The surface in question is a patch made mostly of helices, with a little strand at one edge. Greasy side chains run through its middle, two lysines stand on one side, and polar groups fill in around them. The protein is a toxin, named here simply Toxin, and the sequence shown may be only one of its domains. The binder is an antibody Fv, a heavy and a light variable domain, marked H: and L: throughout. Residues are numbered sequentially along each chain shown. Every structure and every outcome in this talk was computed, not measured, and any of them could be wrong.

Target, Toxin: MANYNLSTKAQHDLIAIYKYGIKFFGQSPATSYLQELENFLIELSDRPTLAKDASTIANGLKFYNYKAHVIFYHFENGNEIYVLRVLGKRMNFIEHL
Starting binder: VH: QVQLVESGPGLVQPSQSLSITCTVSGFSLTDSIDHWVRQSPGKGLEWLGVIVVNILKIYNAAFISRLSITKDNSKSQVFFKMNSLQPNDTAVYYCDRTNDETWALEYWGQGTLVTVSA VL: DVLMTQSPLSLPVSLGDQASISCRSSQTLLNGNGDTYLEWYLQKPGQSPKLLIYKASNRLYGVPDRFSGSGSGTDFTLKISRVEAEDLGVYYCFQNLLIPYTFGGGTKLEIK

Predicted complex (target, then binder):
Amino acid sequence: MANYNLSTKAQHDLIAIYKYGIKFFGQSPATSYLQELENFLIELSDRPTLAKDASTIANGLKFYNYKAHVIFYHFENGNEIYVLRVLGKRMNFIEHL
Amino acid sequence: QVQLVESGPGLVQPSQSLSITCTVSGFSLTDSIDHWVRQSPGKGLEWLGVIVVNILKIYNAAFISRLSITKDNSKSQVFFKMNSLQPNDTAVYYCDRTNDETWALEYWGQGTLVTVSA
Amino acid sequence: DVLMTQSPLSLPVSLGDQASISCRSSQTLLNGNGDTYLEWYLQKPGQSPKLLIYKASNRLYGVPDRFSGSGSGTDFTLKISRVEAEDLGVYYCFQNLLIPYTFGGGTKLEIK
Repeated sequence: MANYNLSTKAQHDLIAIYKYGIKFFGQSPATSYLQELENFLIELSDRPTLAKDASTIANGLKFYNYKAHVIFYHFENGNEIYVLRVLGKRMNFIEHL
Repeated sequence: QVQLVESGPGLVQPSQSLSITCTVSGFSLTDSIDHWVRQSPGKGLEWLGVIVVNILKIYNAAFISRLSITKDNSKSQVFFKMNSLQPNDTAVYYCDRTNDETWALEYWGQGTLVTVSA
Repeated sequence: DVLMTQSPLSLPVSLGDQASISCRSSQTLLNGNGDTYLEWYLQKPGQSPKLLIYKASNRLYGVPDRFSGSGSGTDFTLKISRVEAEDLGVYYCFQNLLIPYTFGGGTKLEIK
């Protein structure tokens, strides 16, 4: 069954994305983006072939560029993904991973 | 006027589950951010978790194994469930709503006392 | 978890005095968006907590201007310029930046 789990930092990342969206774009666009992000995390768990390899950073690490953000994750048992971070594309990923 | 009213069981036996319903009036729950907080003499105020616009559910790690927060926008209700209660879970339980501008717990219910018998 | 340390635990005052309450966080509460996620609440006996100050220094609409919040990073202060009887109760600081969100232990403002 497709599913995702969030690290504590990834939970913080999603809340920060939502806070940013509300501040700069308003509540309706921010809510839409958060819903699209969640739906996409489920899609990532369903479709292993979407994963891009980031093993040069850490063993088994995967990533995907989604709109303004990069999702860092790895696969777990039973078609689950564990989302480590959701970072803005302009961030230095090494310093935040 | 926005009001939040908690409705809970009052007395709970050890190891039983607690269910509390927060009924919200005067405003829509569609885009709301709803928290649960409890207050006890031994531990003071503790944040338990949040449901963000019925999309994200984030729980305090100390409670994550036994806590569930859900909501039903059509009924204007937020639901709190906690399993395996023990006497040190005796507390006043509050539902809280944030405003999108303040990001603070602007609206509080009156609280409902839950006593877990010794 | 972010530890929120309030001092003093009890603050006896006379009506009309200035009161000052401190809150220190174990980690910075400044977010990358420029906001500081520190709040102050007052709980009067028999009531739910009520929001006074959000984002460290902003008074909620309807809160008297004798209340002011200040501080940044990890050190925060709530000041009451002239204490009135309705200001008595327990004051809590709260951070909602880092999960789990955490409250301070409270400061009881009471009559000498």

In the starting model, the heavy chain covered the greasy part. H:V52, H:V53, H:I55, H:L56 and H:I58, all in CDR-H2, lay against the toxin's Q11, L14, I15, Y18, T31, L34, Q35 and E38. From CDR-H3, H:W103 sat against Y18, K19 and I22, and H:D100 against I22 and Q27. The light chain took the lysine side: L:D35 formed a salt bridge with K23, L:Y37 covered K19, and L:I99 rested on Q11 and H12. That was our first baseline, and each mutant was compared with the best design so far.

The first mutant carried three CDR-H2 substitutions, H:V52I, H:V53L and H:K57R, and the modelled interface improved. V52 had touched Y18; I52 reached I15 as well. L53 kept V53's contacts with Y18 and T31, while residue 57 had no steady contact before or after. Larger aliphatic side chains probably suited this greasy surface, but the three changes came together, so none can claim the credit. All three were carried forward.

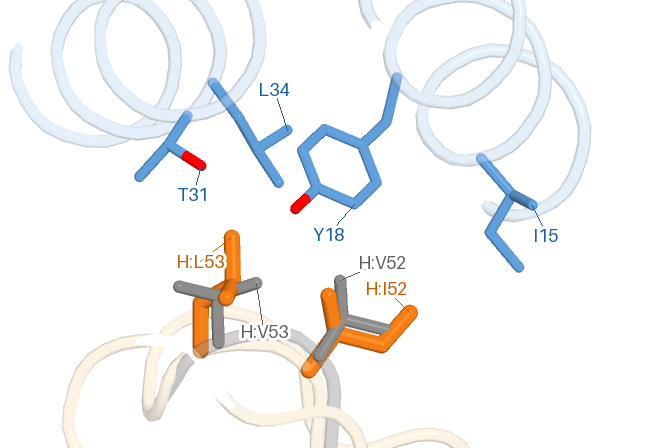
H:V52I and H:V53L, with the old side chains in gray, the new ones in orange, and the toxin's I15, Y18, T31 and L34 in blue. Throughout, dashed lines are the polar contacts of just the one model drawn; the text counts only contacts that most of the models share.

Next came H:I58V, also in CDR-H2, and the modelled interface stayed about the same. I58 had packed against Q11 and I15; V58 kept only Q11. Valine is still greasy, just smaller, which may be why so little was lost. The baseline kept its isoleucine.

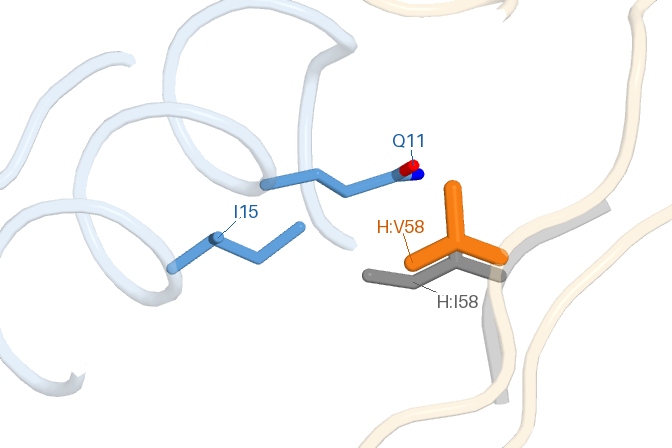
H:I58V, near the toxin's Q11 and I15.

The following mutant combined H:I33L in CDR-H1, H:D100N in CDR-H3 and L:D35Y in CDR-L1. Its modelled interface deteriorated. Residue 33 grazed Y18 either way. N100 still packed against I22 and gained a hydrogen bond to Q27. Y35 still covered K23, but the salt bridge was gone, and L:N33 lost its packing on the same lysine. Losing an acid opposite a lysine is a plausible cost, though this mutant alone could not separate the three. The baseline stood.

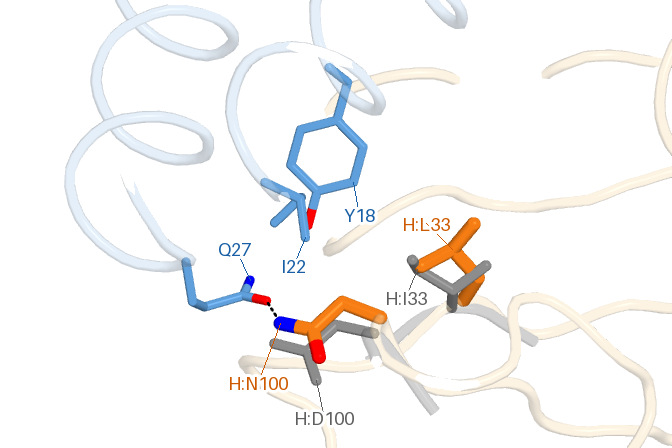
H:D100N and H:I33L, near the toxin's Y18, I22 and Q27.

Then H:I33L was made by itself, and again the modelled interface deteriorated. So this substitution was unfavorable on its own, and may have contributed to the previous result. The contacts don't say why: isoleucine and leucine both only brushed Y18. They are equally greasy but differently branched, so shape is a possible reason and no more than that. I33 remained in the baseline.

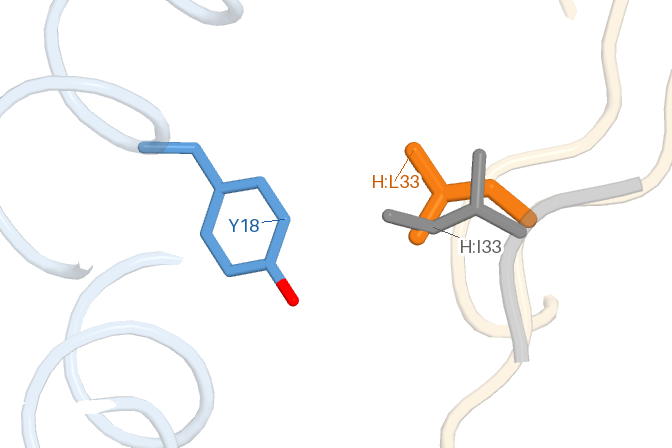
H:I33L, near the toxin's Y18.

On the light chain, L:Y37V in CDR-L1 was tested, and the modelled interface deteriorated. Y37 had lain against K19, and V37 made no steady contact. Nearby, L:N33 lost both its packing on K23 and its backbone hydrogen bond to it, and the L:D35 salt bridge disappeared too. H:D31 picked up packing on Q27. The likely problem was that valine is too small to cover the lysine as the aromatic ring did. The tyrosine stayed.

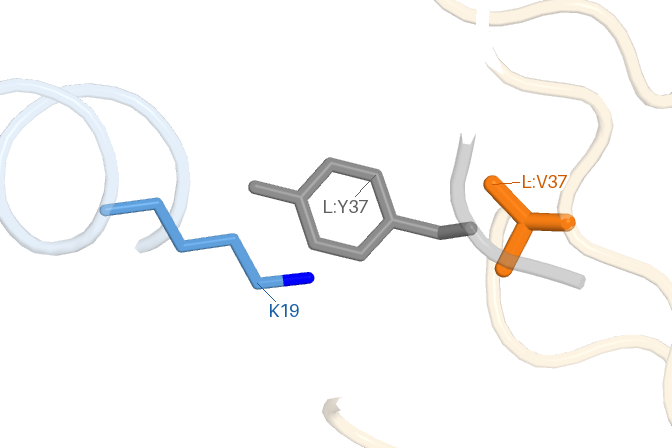
L:Y37V, near the toxin's K19.

Back on the heavy chain, one mutant joined H:D31E and H:D34I in CDR-H1 with H:I55V in CDR-H2, and the modelled interface deteriorated sharply. D31 had made a backbone hydrogen bond to Q27; E31 lost it and merely skimmed T31. Residue 34 had no steady contact in either form. I55 had packed on L34, Q35 and E38, while V55 kept only E38. H:L53 moved onto L34 and Q35, and H:I33 onto Y18, but H:I52, H:L56 and H:D100 each lost a contact. Valine's smaller greasy surface may be part of the story, but the blame can't be divided among the three. None was kept.

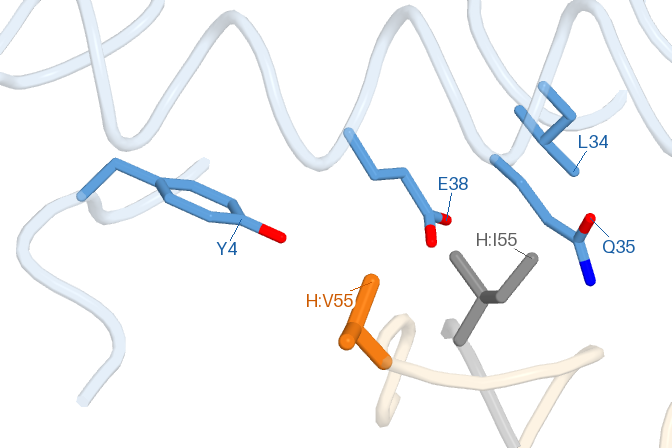
H:I55V, near the toxin's Y4, L34, Q35 and E38.

For L:L97I, in CDR-L3, the modelled interface was essentially unchanged. L97 had barely met K19; I97 was just as light on K19 and also grazed H12. Swapping one aliphatic side chain for another of the same size, where contact is this thin, would be expected to matter little. The baseline was left alone.

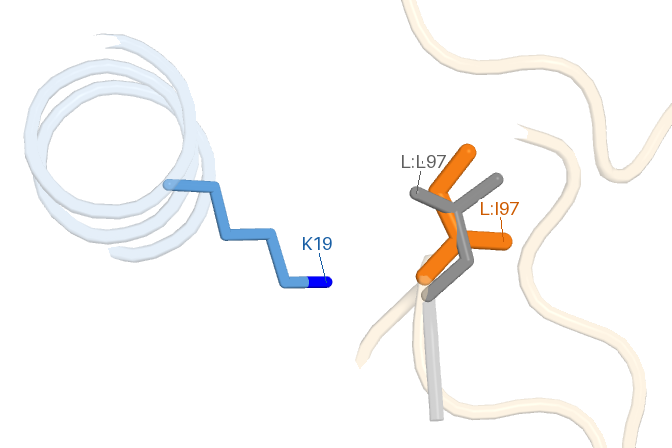
L:L97I, near the toxin's K19.

With H:D31I, the modelled interface again came out level. D31's backbone hydrogen bond to Q27 vanished, and I31 packed its side chain against Q27 instead. One contact may have paid for the other. It also suggests that an acid is not essential here, though it says nothing direct about the glutamate seen earlier. D31 stayed in the baseline.

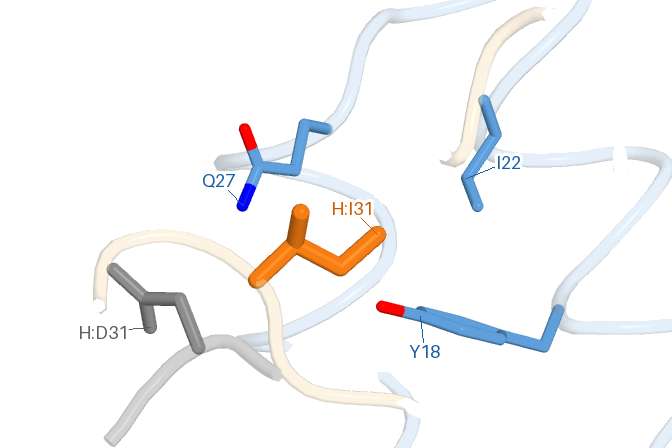
H:D31I, near the toxin's Y18, I22 and Q27.

The next mutant was H:W103N, in the middle of CDR-H3, and the modelled interface deteriorated by a wide margin. W103 had covered Y18, K19 and I22. N103 packed on Q27 and hydrogen-bonded to S28, but in a different predicted pose, so the two contact lists can't be matched one for one. A small polar side chain cannot replace the broad greasy face of a tryptophan, and that is the probable reason. The tryptophan stayed.

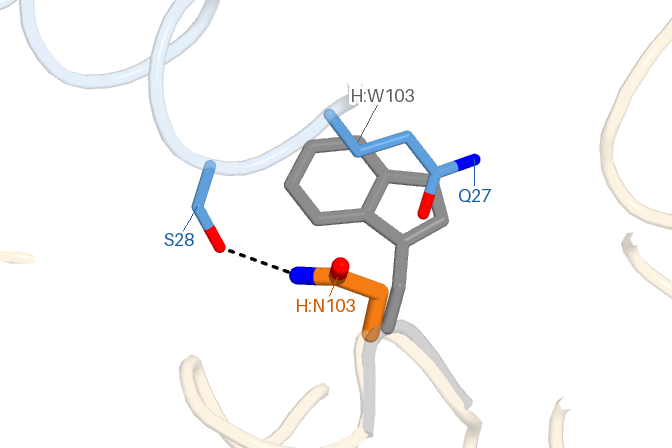
H:W103N, with the old binder laid onto the new pose, near the toxin's Q27 and S28.

L:Y37F returned to the CDR-L1 tyrosine, and this time the modelled interface held steady. F37 packed against K19 just as Y37 had. Set beside the valine mutant, this suggests that the ring did the work and the hydroxyl added little. The baseline kept Y37 all the same.

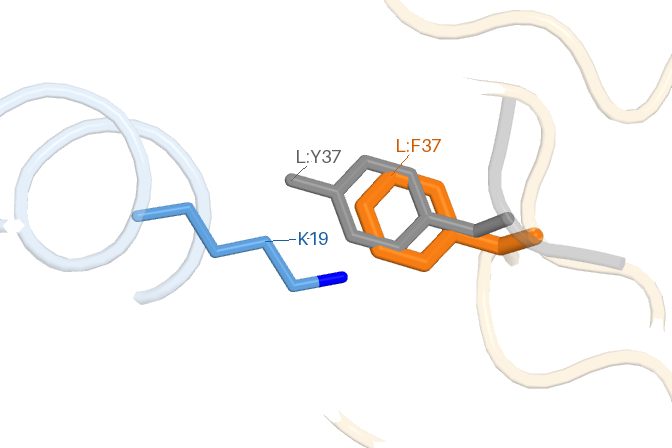
L:Y37F, near the toxin's K19.

In CDR-L3, L:I99F was next, and the modelled interface deteriorated. That is curious, because F99 kept the backbone hydrogen bond to H12 and the packing on H12 and I15, and added Q11. H:D100 even gained a hydrogen bond to Q27. The one listed loss was H:I52's packing on Y18. Perhaps the bulkier ring fitted less comfortably, but the contacts at this position don't explain the result. The isoleucine remained.

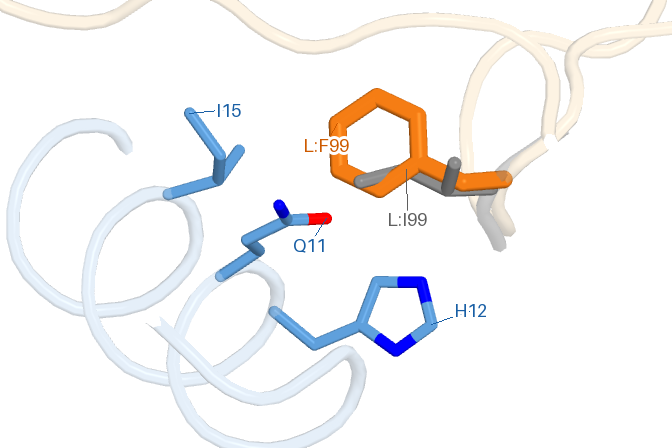
L:I99F, near the toxin's Q11, H12 and I15.

Another light-chain mutant combined L:Y37H in CDR-L1 with L:L97R and L:Y101S in CDR-L3, and the modelled interface deteriorated. The pose shifted as well. H37 left K19 and both packed on and hydrogen-bonded to Q27. R97 packed on K23 and bonded to its backbone. Y101 had just touched I15; S101 had no steady contact. Arginine brings a positive charge up to a lysine, which may have been unhelpful, but with three substitutions and a new pose the cause stays open. The baseline was unchanged.

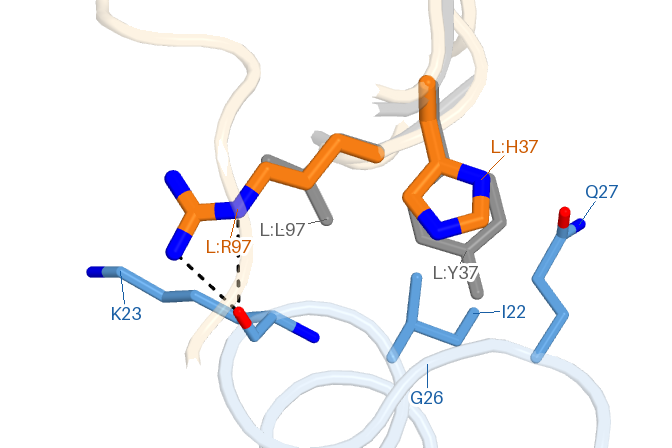
L:L97R and L:Y37H, with the old binder laid onto the new pose, near the toxin's I22, K23, G26 and Q27.

H:D100Q, in CDR-H3, came next, and the modelled interface improved. D100 and Q100 were both packed against I22 and Q27, so the contact lists give no explanation. What did change is plain: glutamine is longer and carries no charge, which may sit better beside a greasy residue and a polar one. Q100 joined the baseline.

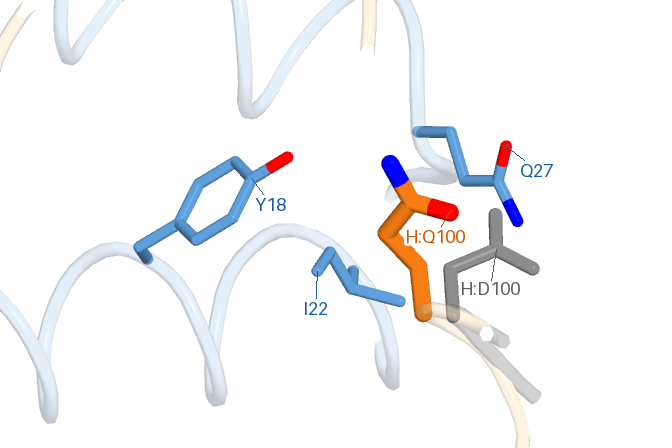
H:D100Q, near the toxin's Y18, I22 and Q27.

L:G32S, in CDR-L1, left the modelled interface about where it was. Neither glycine nor serine had a steady contact with the toxin, so a small polar addition there had little to act on. G32 was retained.

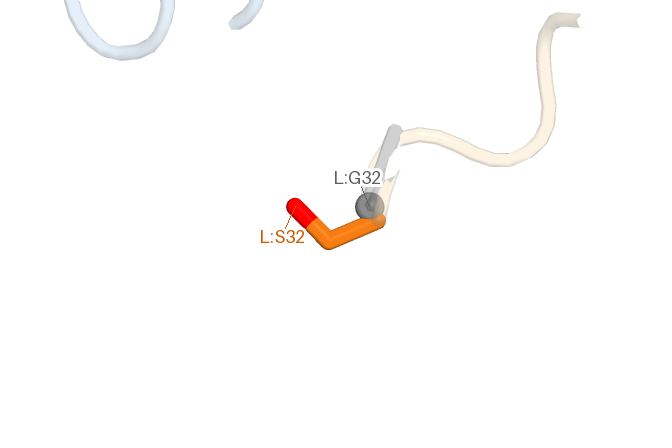
L:G32S, with no toxin residue close enough to be drawn.

One mutant then brought together H:L56F in CDR-H2, L:Y37D in CDR-L1 and L:I99Y in CDR-L3, and the modelled interface deteriorated. On paper it gained plenty. F56 kept L14 and L34 and added Y4, L6 and E38; D37 formed a salt bridge with K19; Y99 kept all the contacts of I99. Elsewhere, H:I33 gained Y18 and H:W103 gained I15, while H:I52 lost Y18, H:I55 lost L34 and L:N33 lost K23. Perhaps the larger rings crowded their neighbors, but which substitution did the harm is unknown. More contacts did not mean a better prediction. The baseline carried on.

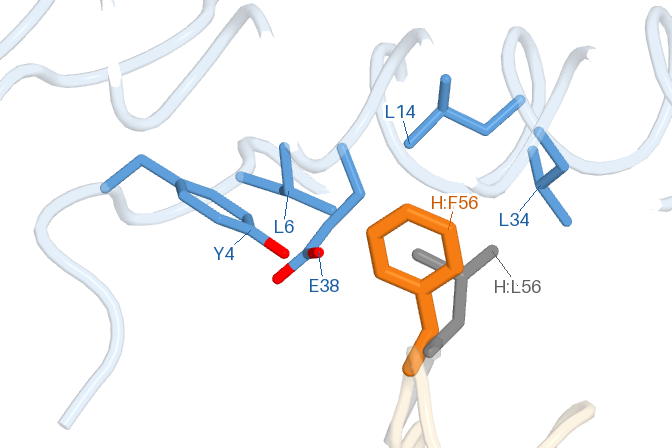
H:L56F, near the toxin's Y4, L6, L14, L34 and E38.

L:D35V tested the CDR-L1 acid by itself, and the modelled interface deteriorated. D35 had packed on K23 and formed a salt bridge with it; V35 did neither. L:N33 also lost K23, L:N96 lost its backbone hydrogen bond to K19, and H:Q100 lost its packing on Q27, although H:D31 gained a hydrogen bond to Q27. The simplest reading is that a greasy side chain cannot answer a lysine's charge. The aspartate stayed.

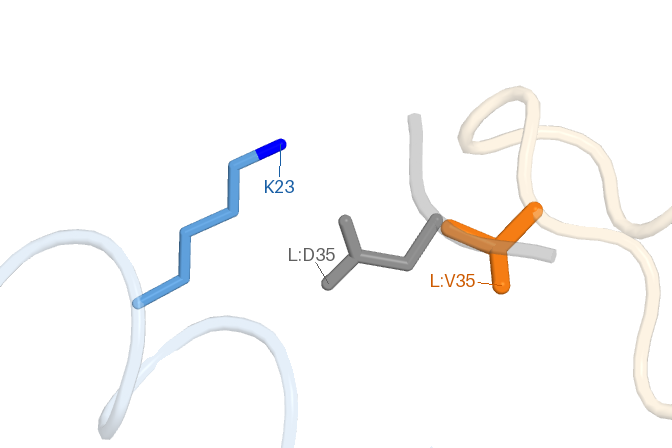
L:D35V, near the toxin's K23.

A few residues along the same loop, L:N31D was made, and the modelled interface improved. N31 had only grazed K19, and D31 made no steady contact at all. H:W103 gained I15 but lost I22, H:I52 lost Y18, and L:N33 lost K23. Those contacts don't account for the gain. A negative charge on the side of the toxin that holds K19 and K23 might help without touching either, but that is a guess. D31 was carried forward.

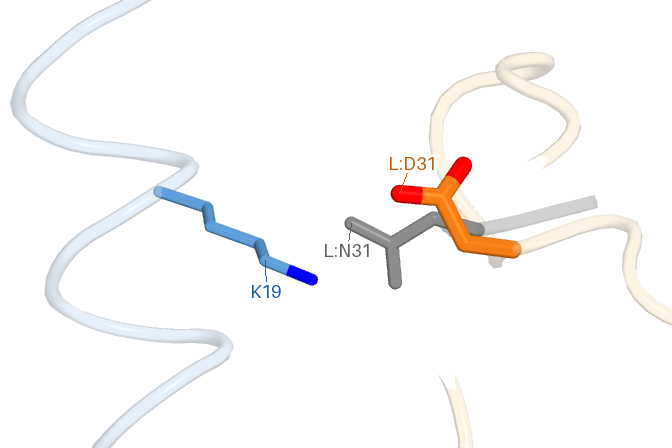
L:N31D, near the toxin's K19.

L:L60H, in CDR-L2, followed, and the modelled interface neither gained nor lost appreciably. Residue 60 had no steady contact with the toxin as leucine or as histidine, which fits the flat result. The baseline kept its leucine.

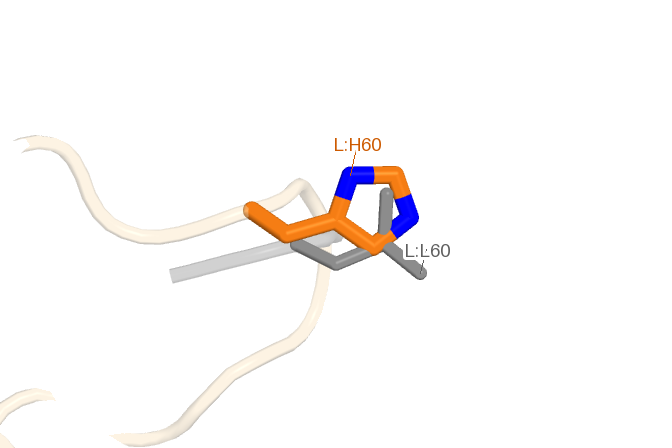
L:L60H, with no toxin residue close enough to be drawn.

So the best design was the baseline that took in L:N31D. It carried H:V52I, H:V53L, H:K57R, H:D100Q and L:N31D, and its modelled interface was far better than that of the starting binder.

Final binder: VH: QVQLVESGPGLVQPSQSLSITCTVSGFSLTDSIDHWVRQSPGKGLEWLGVIILNILRIYNAAFISRLSITKDNSKSQVFFKMNSLQPNDTAVYYCDRTNQETWALEYWGQGTLVTVSA VL: DVLMTQSPLSLPVSLGDQASISCRSSQTLLDGNGDTYLEWYLQKPGQSPKLLIYKASNRLYGVPDRFSGSGSGTDFTLKISRVEAEDLGVYYCFQNLLIPYTFGGGTKLEIK

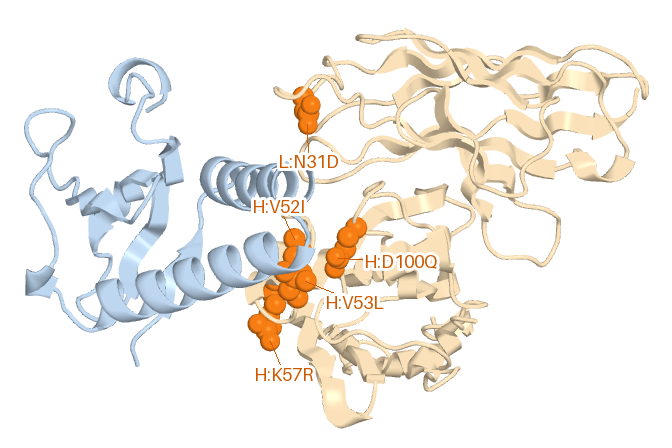
The whole final complex, with the toxin in pale blue, the binder in pale orange, and the side chains that differ from the start as orange spheres.

What, then, did the predictions favor against this toxin? On the greasy helical surface, they favored aliphatic side chains from CDR-H2. In the final model I52, L53, I55, L56 and I58 covered Q11, L14, I15, Y18, T31, L34, Q35 and E38. Valine was tolerated at 58; at 55 it appeared only in a poor combination, as did phenylalanine at 56, so those two warnings are tentative. At H:33, isoleucine was preferred to leucine.

In CDR-H3, they favored a large aromatic at H:103, lying on I15, Y18 and K19, and a small polar residue there was a serious loss. At H:100 they favored glutamine over aspartate; in the final model it hydrogen-bonded to Y18 and Q27.

The lysine side wanted something else. K23 called for an acid at L:35, and valine there was unfavorable. K19 called for an aromatic ring at L:37, where tyrosine and phenylalanine did equally well and valine did not. An acid at L:31 also helped, for reasons the contacts leave open. At L:99, isoleucine was the safer choice: phenylalanine was worse alone, and tyrosine was tried only in company.

The broader advice is to match greasy with greasy and acid with lysine, to be wary of added bulk where the fit already works, and not to judge a substitution by its number of contacts. All of that is what the predictions favor; whether any of these antibodies binds the toxin is still unknown.